User: The target is a bacterial stress-response A/B barrel domain-containing protein, and the binder is a nanobody.

Target: MVLFEFNEEATKDVIDNIFIELSGLQACCPGILHYAGGPYSSPEGMNGGYTHGFLMTFDSAESRDIYLPHPEHERVKALILPHIENVVAFDCEDHS

Starting design: QLQLVESGGGLVQAGGSLRLSCTASGSAYAMGWFRQGPGKEREFVAVIIWSSGITYYVDSVKGRFTISRDNAKNTLYLQMNSLKSEDTAVYYCAAFVDEYSGLRYWGKGTRVTVSS

Predicted starting complex, target first:
Amino acid sequence: MVLFEFNEEATKDVIDNIFIELSGLQACCPGILHYAGGPYSSPEGMNGGYTHGFLMTFDSAESRDIYLPHPEHERVKALILPHIENVVAFDCEDHS
Amino acid sequence: QLQLVESGGGLVQAGGSLRLSCTASGSAYAMGWFRQGPGKEREFVAVIIWSSGITYYVDSVKGRFTISRDNAKNTLYLQMNSLKSEDTAVYYCAAFVDEYSGLRYWGKGTRVTVSS
Repeated sequence: MVLFEFNEEATKDVIDNIFIELSGLQACCPGILHYAGGPYSSPEGMNGGYTHGFLMTFDSAESRDIYLPHPEHERVKALILPHIENVVAFDCEDHS
Repeated sequence: QLQLVESGGGLVQAGGSLRLSCTASGSAYAMGWFRQGPGKEREFVAVIIWSSGITYYVDSVKGRFTISRDNAKNTLYLQMNSLKSEDTAVYYCAAFVDEYSGLRYWGKGTRVTVSS
């Protein structure tokens, strides 16, 4: 799970492109079961200042560990870096 | 405190080339170039991840500009080819502290003027 706070230099068009690129990672890396991402939309307002996020589910920790150093993942991180104020990554195992 | 010193700016004819340099006083996770044209907001140009060499460019400079680095000299470069009048700006070197925060250090900038 990843949450984003974008800086004042990030336009709507830039942010939209970031989520297009993130979604595209499903095609380059094996073992990705599910992707969902976009803006915060809950009326509760408990987002802690984070305005966007995505969830990516892997079939195993091994598939995730292949994804993390993958050149396409690194390219998308480089694309995102100039536009972020803050990011948190929370990688967990399925509790079931 | 990381110190960044840019050089290589100047006056150039449209279609010409220029190479910018930025020397850093220490290490950074990534370094990049931003620019600010007359009466405009500062905009992103290019970034390079220092350890991997992976790069990213704004669409308007793809195919014309090349970002690179020299690890031994702790120096960032921007090769600018096929320059256009819209490339006229003050170019700023930036150093990113890590991959998670927006914290970055800025150079003082170097002016590039493209004449028709």

How does the binder sit?

Model: All structures and outcomes here are predicted, with no measurements behind them. Numbering is sequential along each chain, not an antibody scheme.

The binder's Tyr29, Phe44, Val47, Ile49, Ile54, Tyr56 and Phe96 cover a helical stretch of the target from Glu74 to Pro82. Binder Glu99 forms a salt bridge with target Lys77, and binder Arg104 hydrogen-bonds to the backbone of target Pro82. Binder Tyr100 and Gly102 bond backbone to backbone with a target strand, at Val87 and Glu85 respectively.

User: Taking this as the parent sequence, would the binder swap Gly102His disrupt binding?

Model: Yes, predicted binding weakens, so glycine stays. Histidine hydrogen-bonds to target Asn86 and the Glu85 backbone, but both backbone-to-backbone bonds with the strand disappear. The new contacts apparently cannot replace them.

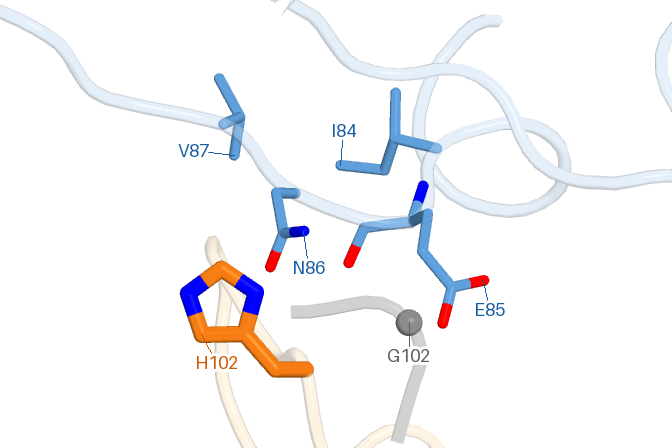
Gly102His beside target Glu85, Asn86 and Val87, with the old residue gray, the new one orange and the target blue. These views use one predicted model apiece and draw its polar contacts as dashes; the text follows the consensus of the predictions, so the two can differ.

User: Does Ile54Thr tighten or loosen the modelled complex?

Model: It tightens the modelled complex and joins the parent sequence. Both side chains rest against target Glu74 and Arg75. Threonine, smaller and polar, probably suits those charged neighbours better.

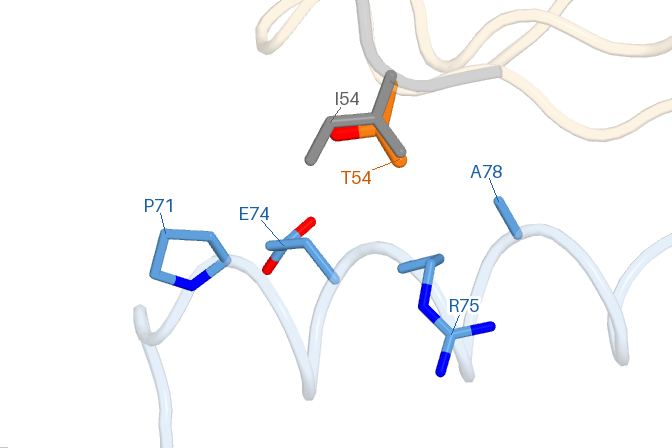
Ile54Thr beside target Glu74 and Arg75.

User: True or false: Val47Met strengthens binding.

Model: False; predicted binding gets weaker, and valine stays. Methionine still meets target Ala78 and Pro82, and contacts with target Pro82 and Ile84 appear elsewhere. However, binder Ile49 and Thr54 each lose a helix contact, and Tyr100 loses its strand bond. The longer side chain may shift how the binder sits.

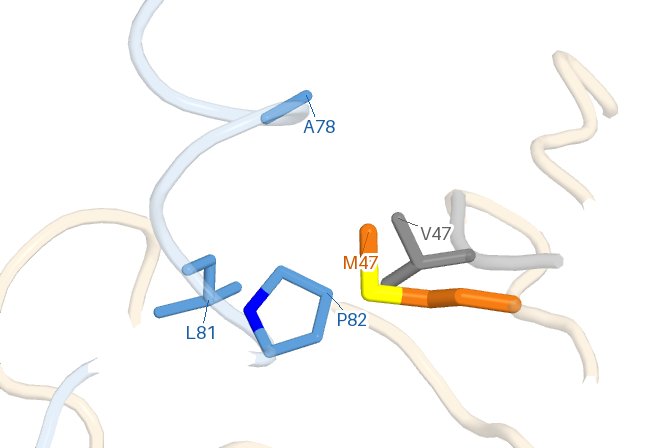
Val47Met beside target Ala78, Leu81 and Pro82.

User: Is the candidate Ala30Val+Thr54Ile+Asp98Gly an improvement?

Model: No, it is a large predicted regression and is dropped. In the parent sequence, Ala30 and Asp98 only graze target Leu81, while Thr54 meets target Glu74 and Arg75. The candidate cannot be placed reliably on the target, so contacts offer no explanation.

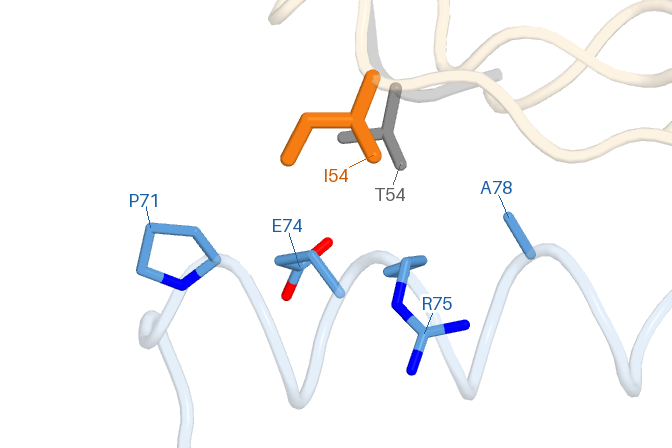
Thr54Ile with target Glu74 and Arg75.

User: Would Glu99Trp disrupt binding?

Model: No, predicted binding looks undisturbed. The salt bridge with target Lys77 gives way to a hydrogen bond to its backbone and packing against target Phe4, Lys77, Leu81 and Val87. The large ring seems to offset the lost charge pair. With no clear gain, Glu99 stays.

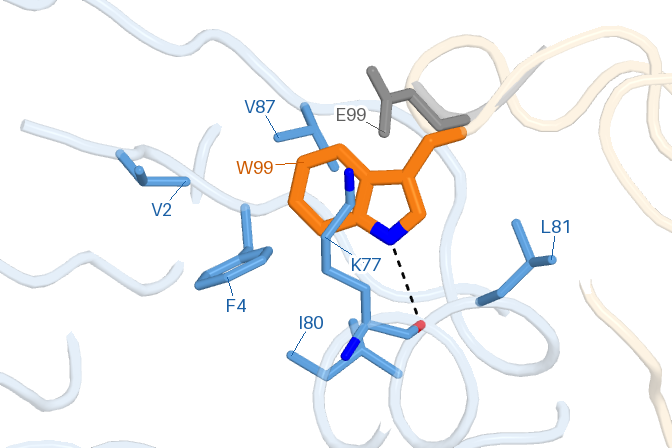
Glu99Trp beside target Phe4, Lys77, Leu81 and Val87.

User: Does Ile49Leu+Phe96Tyr+Val97Ile tighten or loosen the complex?

Model: It tightens the modelled complex, and all three swaps carry forward. Leu49 keeps target Ala78 and also reaches Glu74, to which binder Ser52 now hydrogen-bonds. Tyr96 keeps target Leu81 but leaves Pro82, as does binder Arg104. Binder position 97 has no lasting contact either way. This candidate alone cannot show which swap helps.

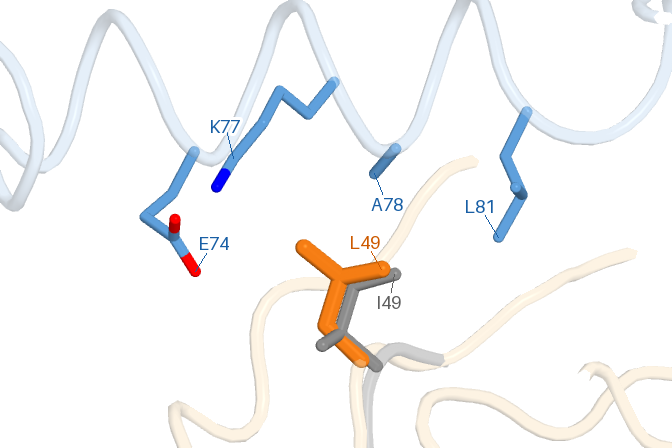
Ile49Leu beside target Glu74 and Ala78.

User: True or false: Leu49Phe+Tyr56Val+Tyr96Phe strengthens binding.

Model: False; predicted binding is far weaker, so the parent sequence stands. Phe49 keeps leucine's partners, Val56 trades target Leu79 for Arg75, and Phe96 regains target Pro82. New hydrogen bonds reach target Lys77 and Glu74. Losing tyrosine's cover over Leu79 may outweigh these gains, but that swap is not isolated.

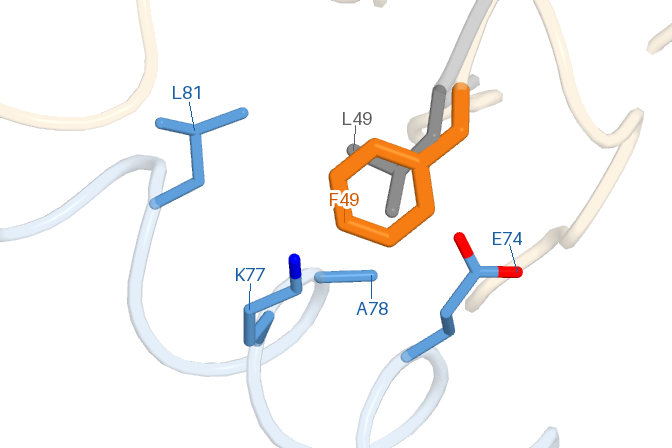
Leu49Phe beside target Glu74 and Ala78.

User: Does Leu49Arg+Thr54Ile+Asp98Ser improve binding?

Model: No, predicted binding falls sharply, and the candidate is discarded. Arg49 replaces leucine's packing with a salt bridge to target Glu74, but lies near the positive Lys77, which may repel it. Ile54 loses target Arg75, while Ser98, like aspartate, just brushes target Leu81. Binder Val47 also leaves target Ala78, and binder Ser52 loses its hydrogen bond.

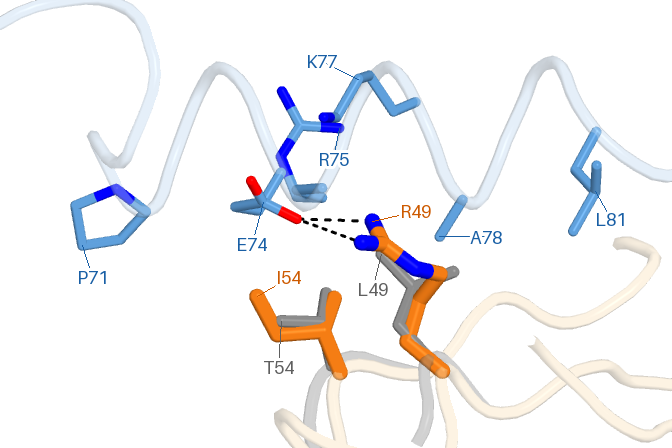
Thr54Ile and Leu49Arg beside target Glu74, Arg75 and Lys77.

User: Would Leu49Ile alone disrupt binding?

Model: Yes, computed binding weakens, so leucine stays. Isoleucine touches target Ala78 but no longer Glu74, and binder Ser52 loses its bond to that glutamate. The two side chains are isomers, which suggests that shape matters: leucine branches farther from the backbone.

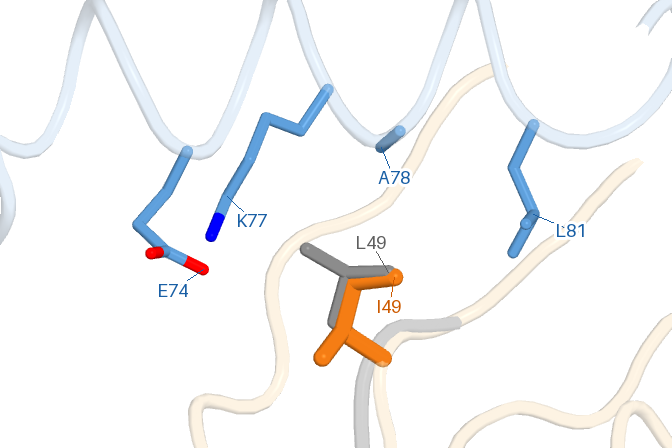
Leu49Ile beside target Glu74 and Ala78.

User: Does Gly102Pro tighten or loosen the complex?

Model: It loosens the modelled complex greatly and is not kept. Glycine only skims target Ile84 and Glu85 in this comparison, whereas proline presses on Glu85 and Asn86. Packing on target Pro82 increases, but binder Tyr100 loses its strand bond. Proline's rigid ring may distort the loop.

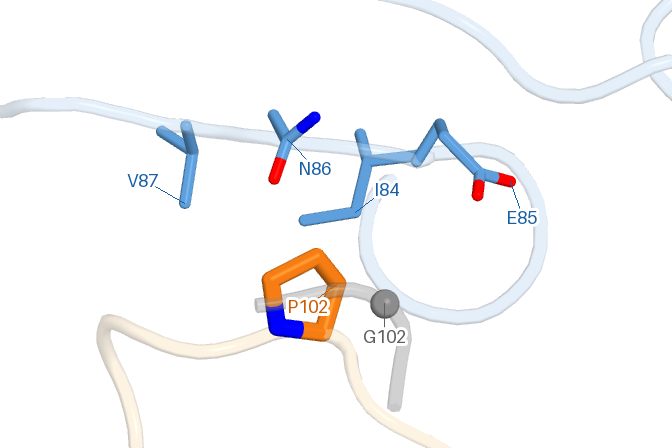
Gly102Pro beside target Glu85, Asn86 and Val87.

User: True or false: Asp98Ser alone strengthens binding.

Model: True, predicted binding improves, and Ser98 enters the parent sequence. The contacts do not explain why: either residue scarcely reaches target Leu81, and binder Arg42 loses a salt bridge with target Glu9. The earlier setback involving Ser98 therefore probably came from its companion swaps.

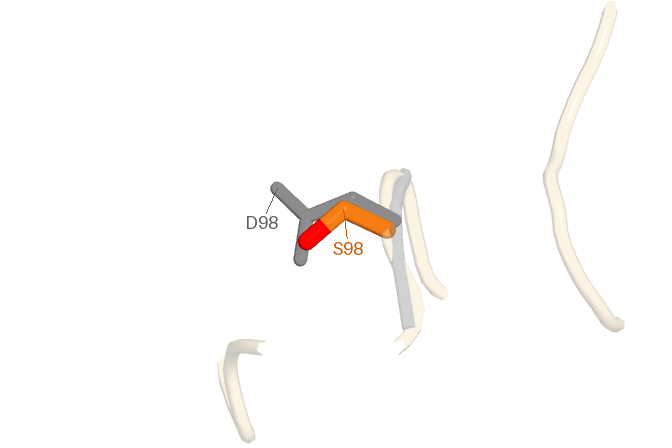
Asp98Ser, with no target residue near enough to draw.

User: Is Leu49Ile+Ile97Pro+Leu103Lys an improvement?

Model: No, it is a steep predicted regression, and none carries forward. Ile49 again loses target Glu74. Pro97, like isoleucine, makes no stable contact, and Lys103 gains only a faint touch on target Glu85. Leu49Ile is unfavorable alone, and proline may additionally strain the loop.

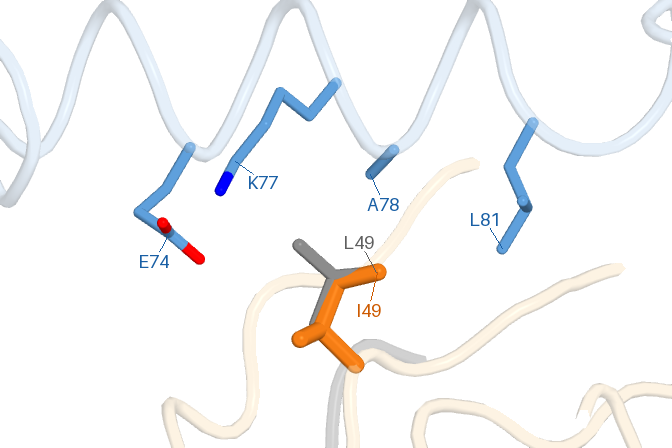
Leu49Ile with target Glu74, Lys77, Ala78 and Leu81.

User: Would Arg104Leu disrupt binding?

Model: Yes, predicted binding is badly disrupted, so arginine stays. In the parent sequence it forms a salt bridge with Glu9, on a target loop. Leucine, shorter and uncharged, finds no steady partner, suggesting that this charge pair matters.

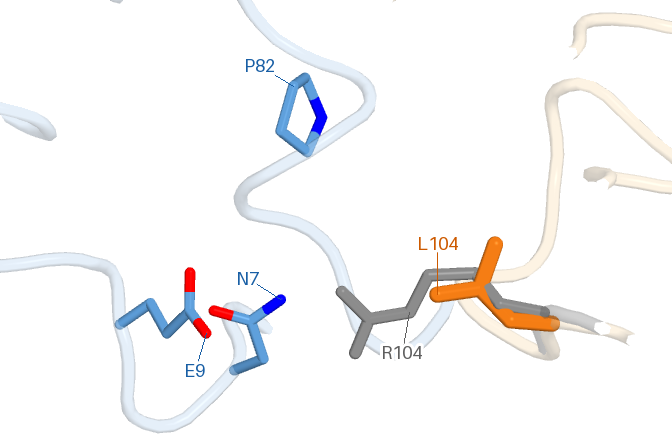
Arg104Leu with target Asn7, Glu9 and Pro82.

User: Does Ser101Gly tighten or loosen the complex?

Model: The modelled complex is much looser, and serine stays. Both residues lightly touch target Leu81, Ile84 and Glu85, and the binder even gains a salt bridge through Arg42 and packing through Val47. Contacts do not explain the loss; glycine may make the loop too flexible.

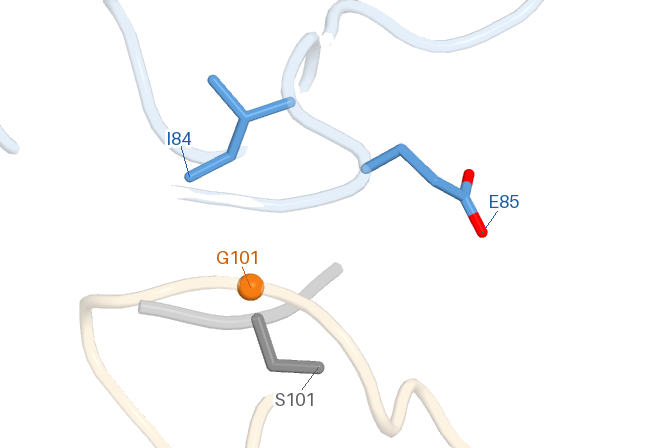
Ser101Gly beside target Ile84 and Glu85.

User: True or false: Leu49Ile+Tyr96Ile+Tyr100His strengthens binding.

Model: False; expected binding is far weaker, leaving the parent sequence unchanged. Ile49 trades target Glu74 for Lys77 and Leu81, while Ile96 retains target Leu81. His100 keeps the backbone bond but loses tyrosine's packing on target Val87 and Ala89. Binder Phe34 and Phe44 gain contacts, but Arg104 loses its salt bridge. Any of these losses could contribute.

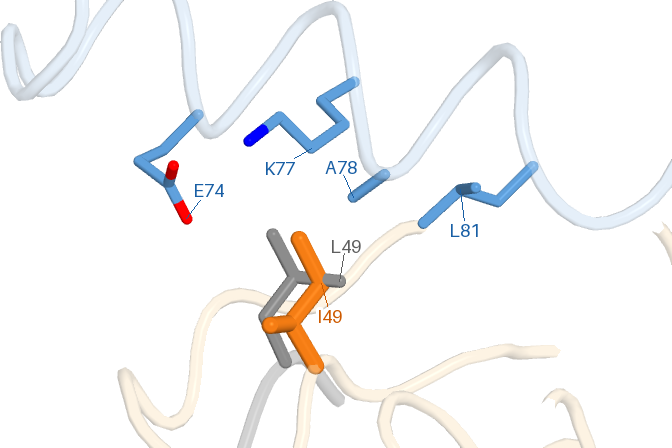
Leu49Ile among target Glu74, Lys77, Ala78 and Leu81.

User: Does Gly102Ser improve binding?

Model: No, predicted binding is far worse, and glycine stays. Serine preserves the backbone bond with target Glu85 and adds another hydrogen bond and packing there, so contacts do not account for it. Since histidine and proline also lose, the loop may need a backbone shape that glycine adopts most easily.

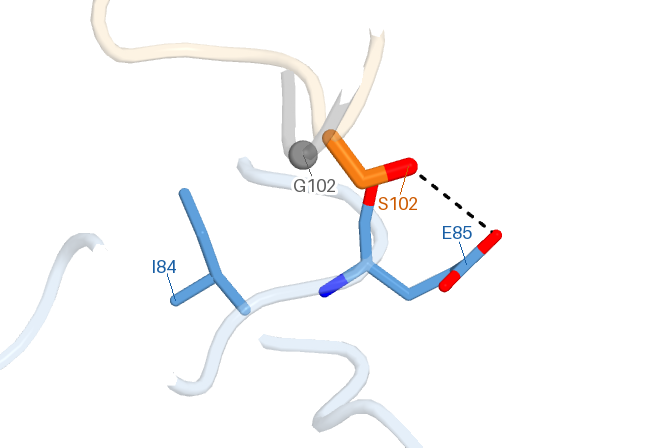
Gly102Ser beside target Ile84 and Glu85.

User: Which design comes out best?

Model: Ile49Leu+Ile54Thr+Phe96Tyr+Val97Ile+Asp98Ser is predicted to bind far better than the start, with a confidently modelled interface.

Final design: QLQLVESGGGLVQAGGSLRLSCTASGSAYAMGWFRQGPGKEREFVAVILWSSGTTYYVDSVKGRFTISRDNAKNTLYLQMNSLKSEDTAVYYCAAYISEYSGLRYWGKGTRVTVSS

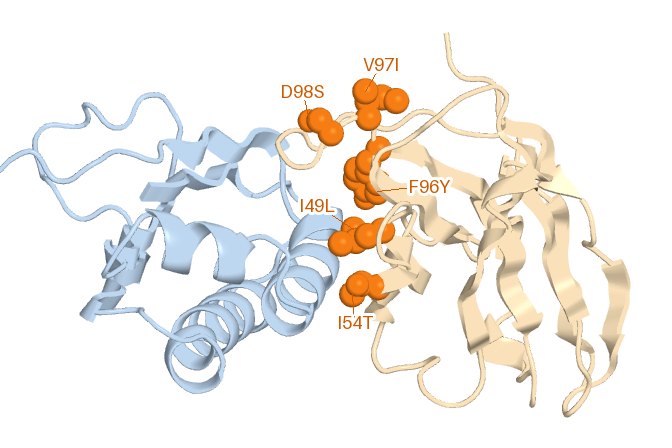
The final complex, with the target pale blue, the binder pale orange and side chains that differ from the start as orange spheres.

User: What does this target want from a binder?

Model: The predictions favor nonpolar and aromatic cover over target Ala78, Leu79, Leu81 and Pro82, supplied by binder Tyr29, Phe44, Val47, Leu49, Tyr56 and Tyr96. Near target Glu74 and Arg75, they favor the binder's small, polar Thr54, with Leu49 and Ser52 also engaging the glutamate.

Along the target strand, they favor backbone bonds from binder Tyr100 and Gly102, with serine at binder positions 98 and 101. Binder Arg104 supplies a positive charge for target Glu9, while binder position 99 accepts either glutamate or tryptophan.

The single swaps they disfavor are methionine at 47, isoleucine at 49, glycine at 101, leucine at 104 and every replacement tried for Gly102. Evidence against arginine or phenylalanine at 49, or replacing Tyr56 or Tyr100, comes only from combined swaps. Extra contacts alone do not ensure better predicted binding, especially when they come at the cost of the backbone bonds to the strand.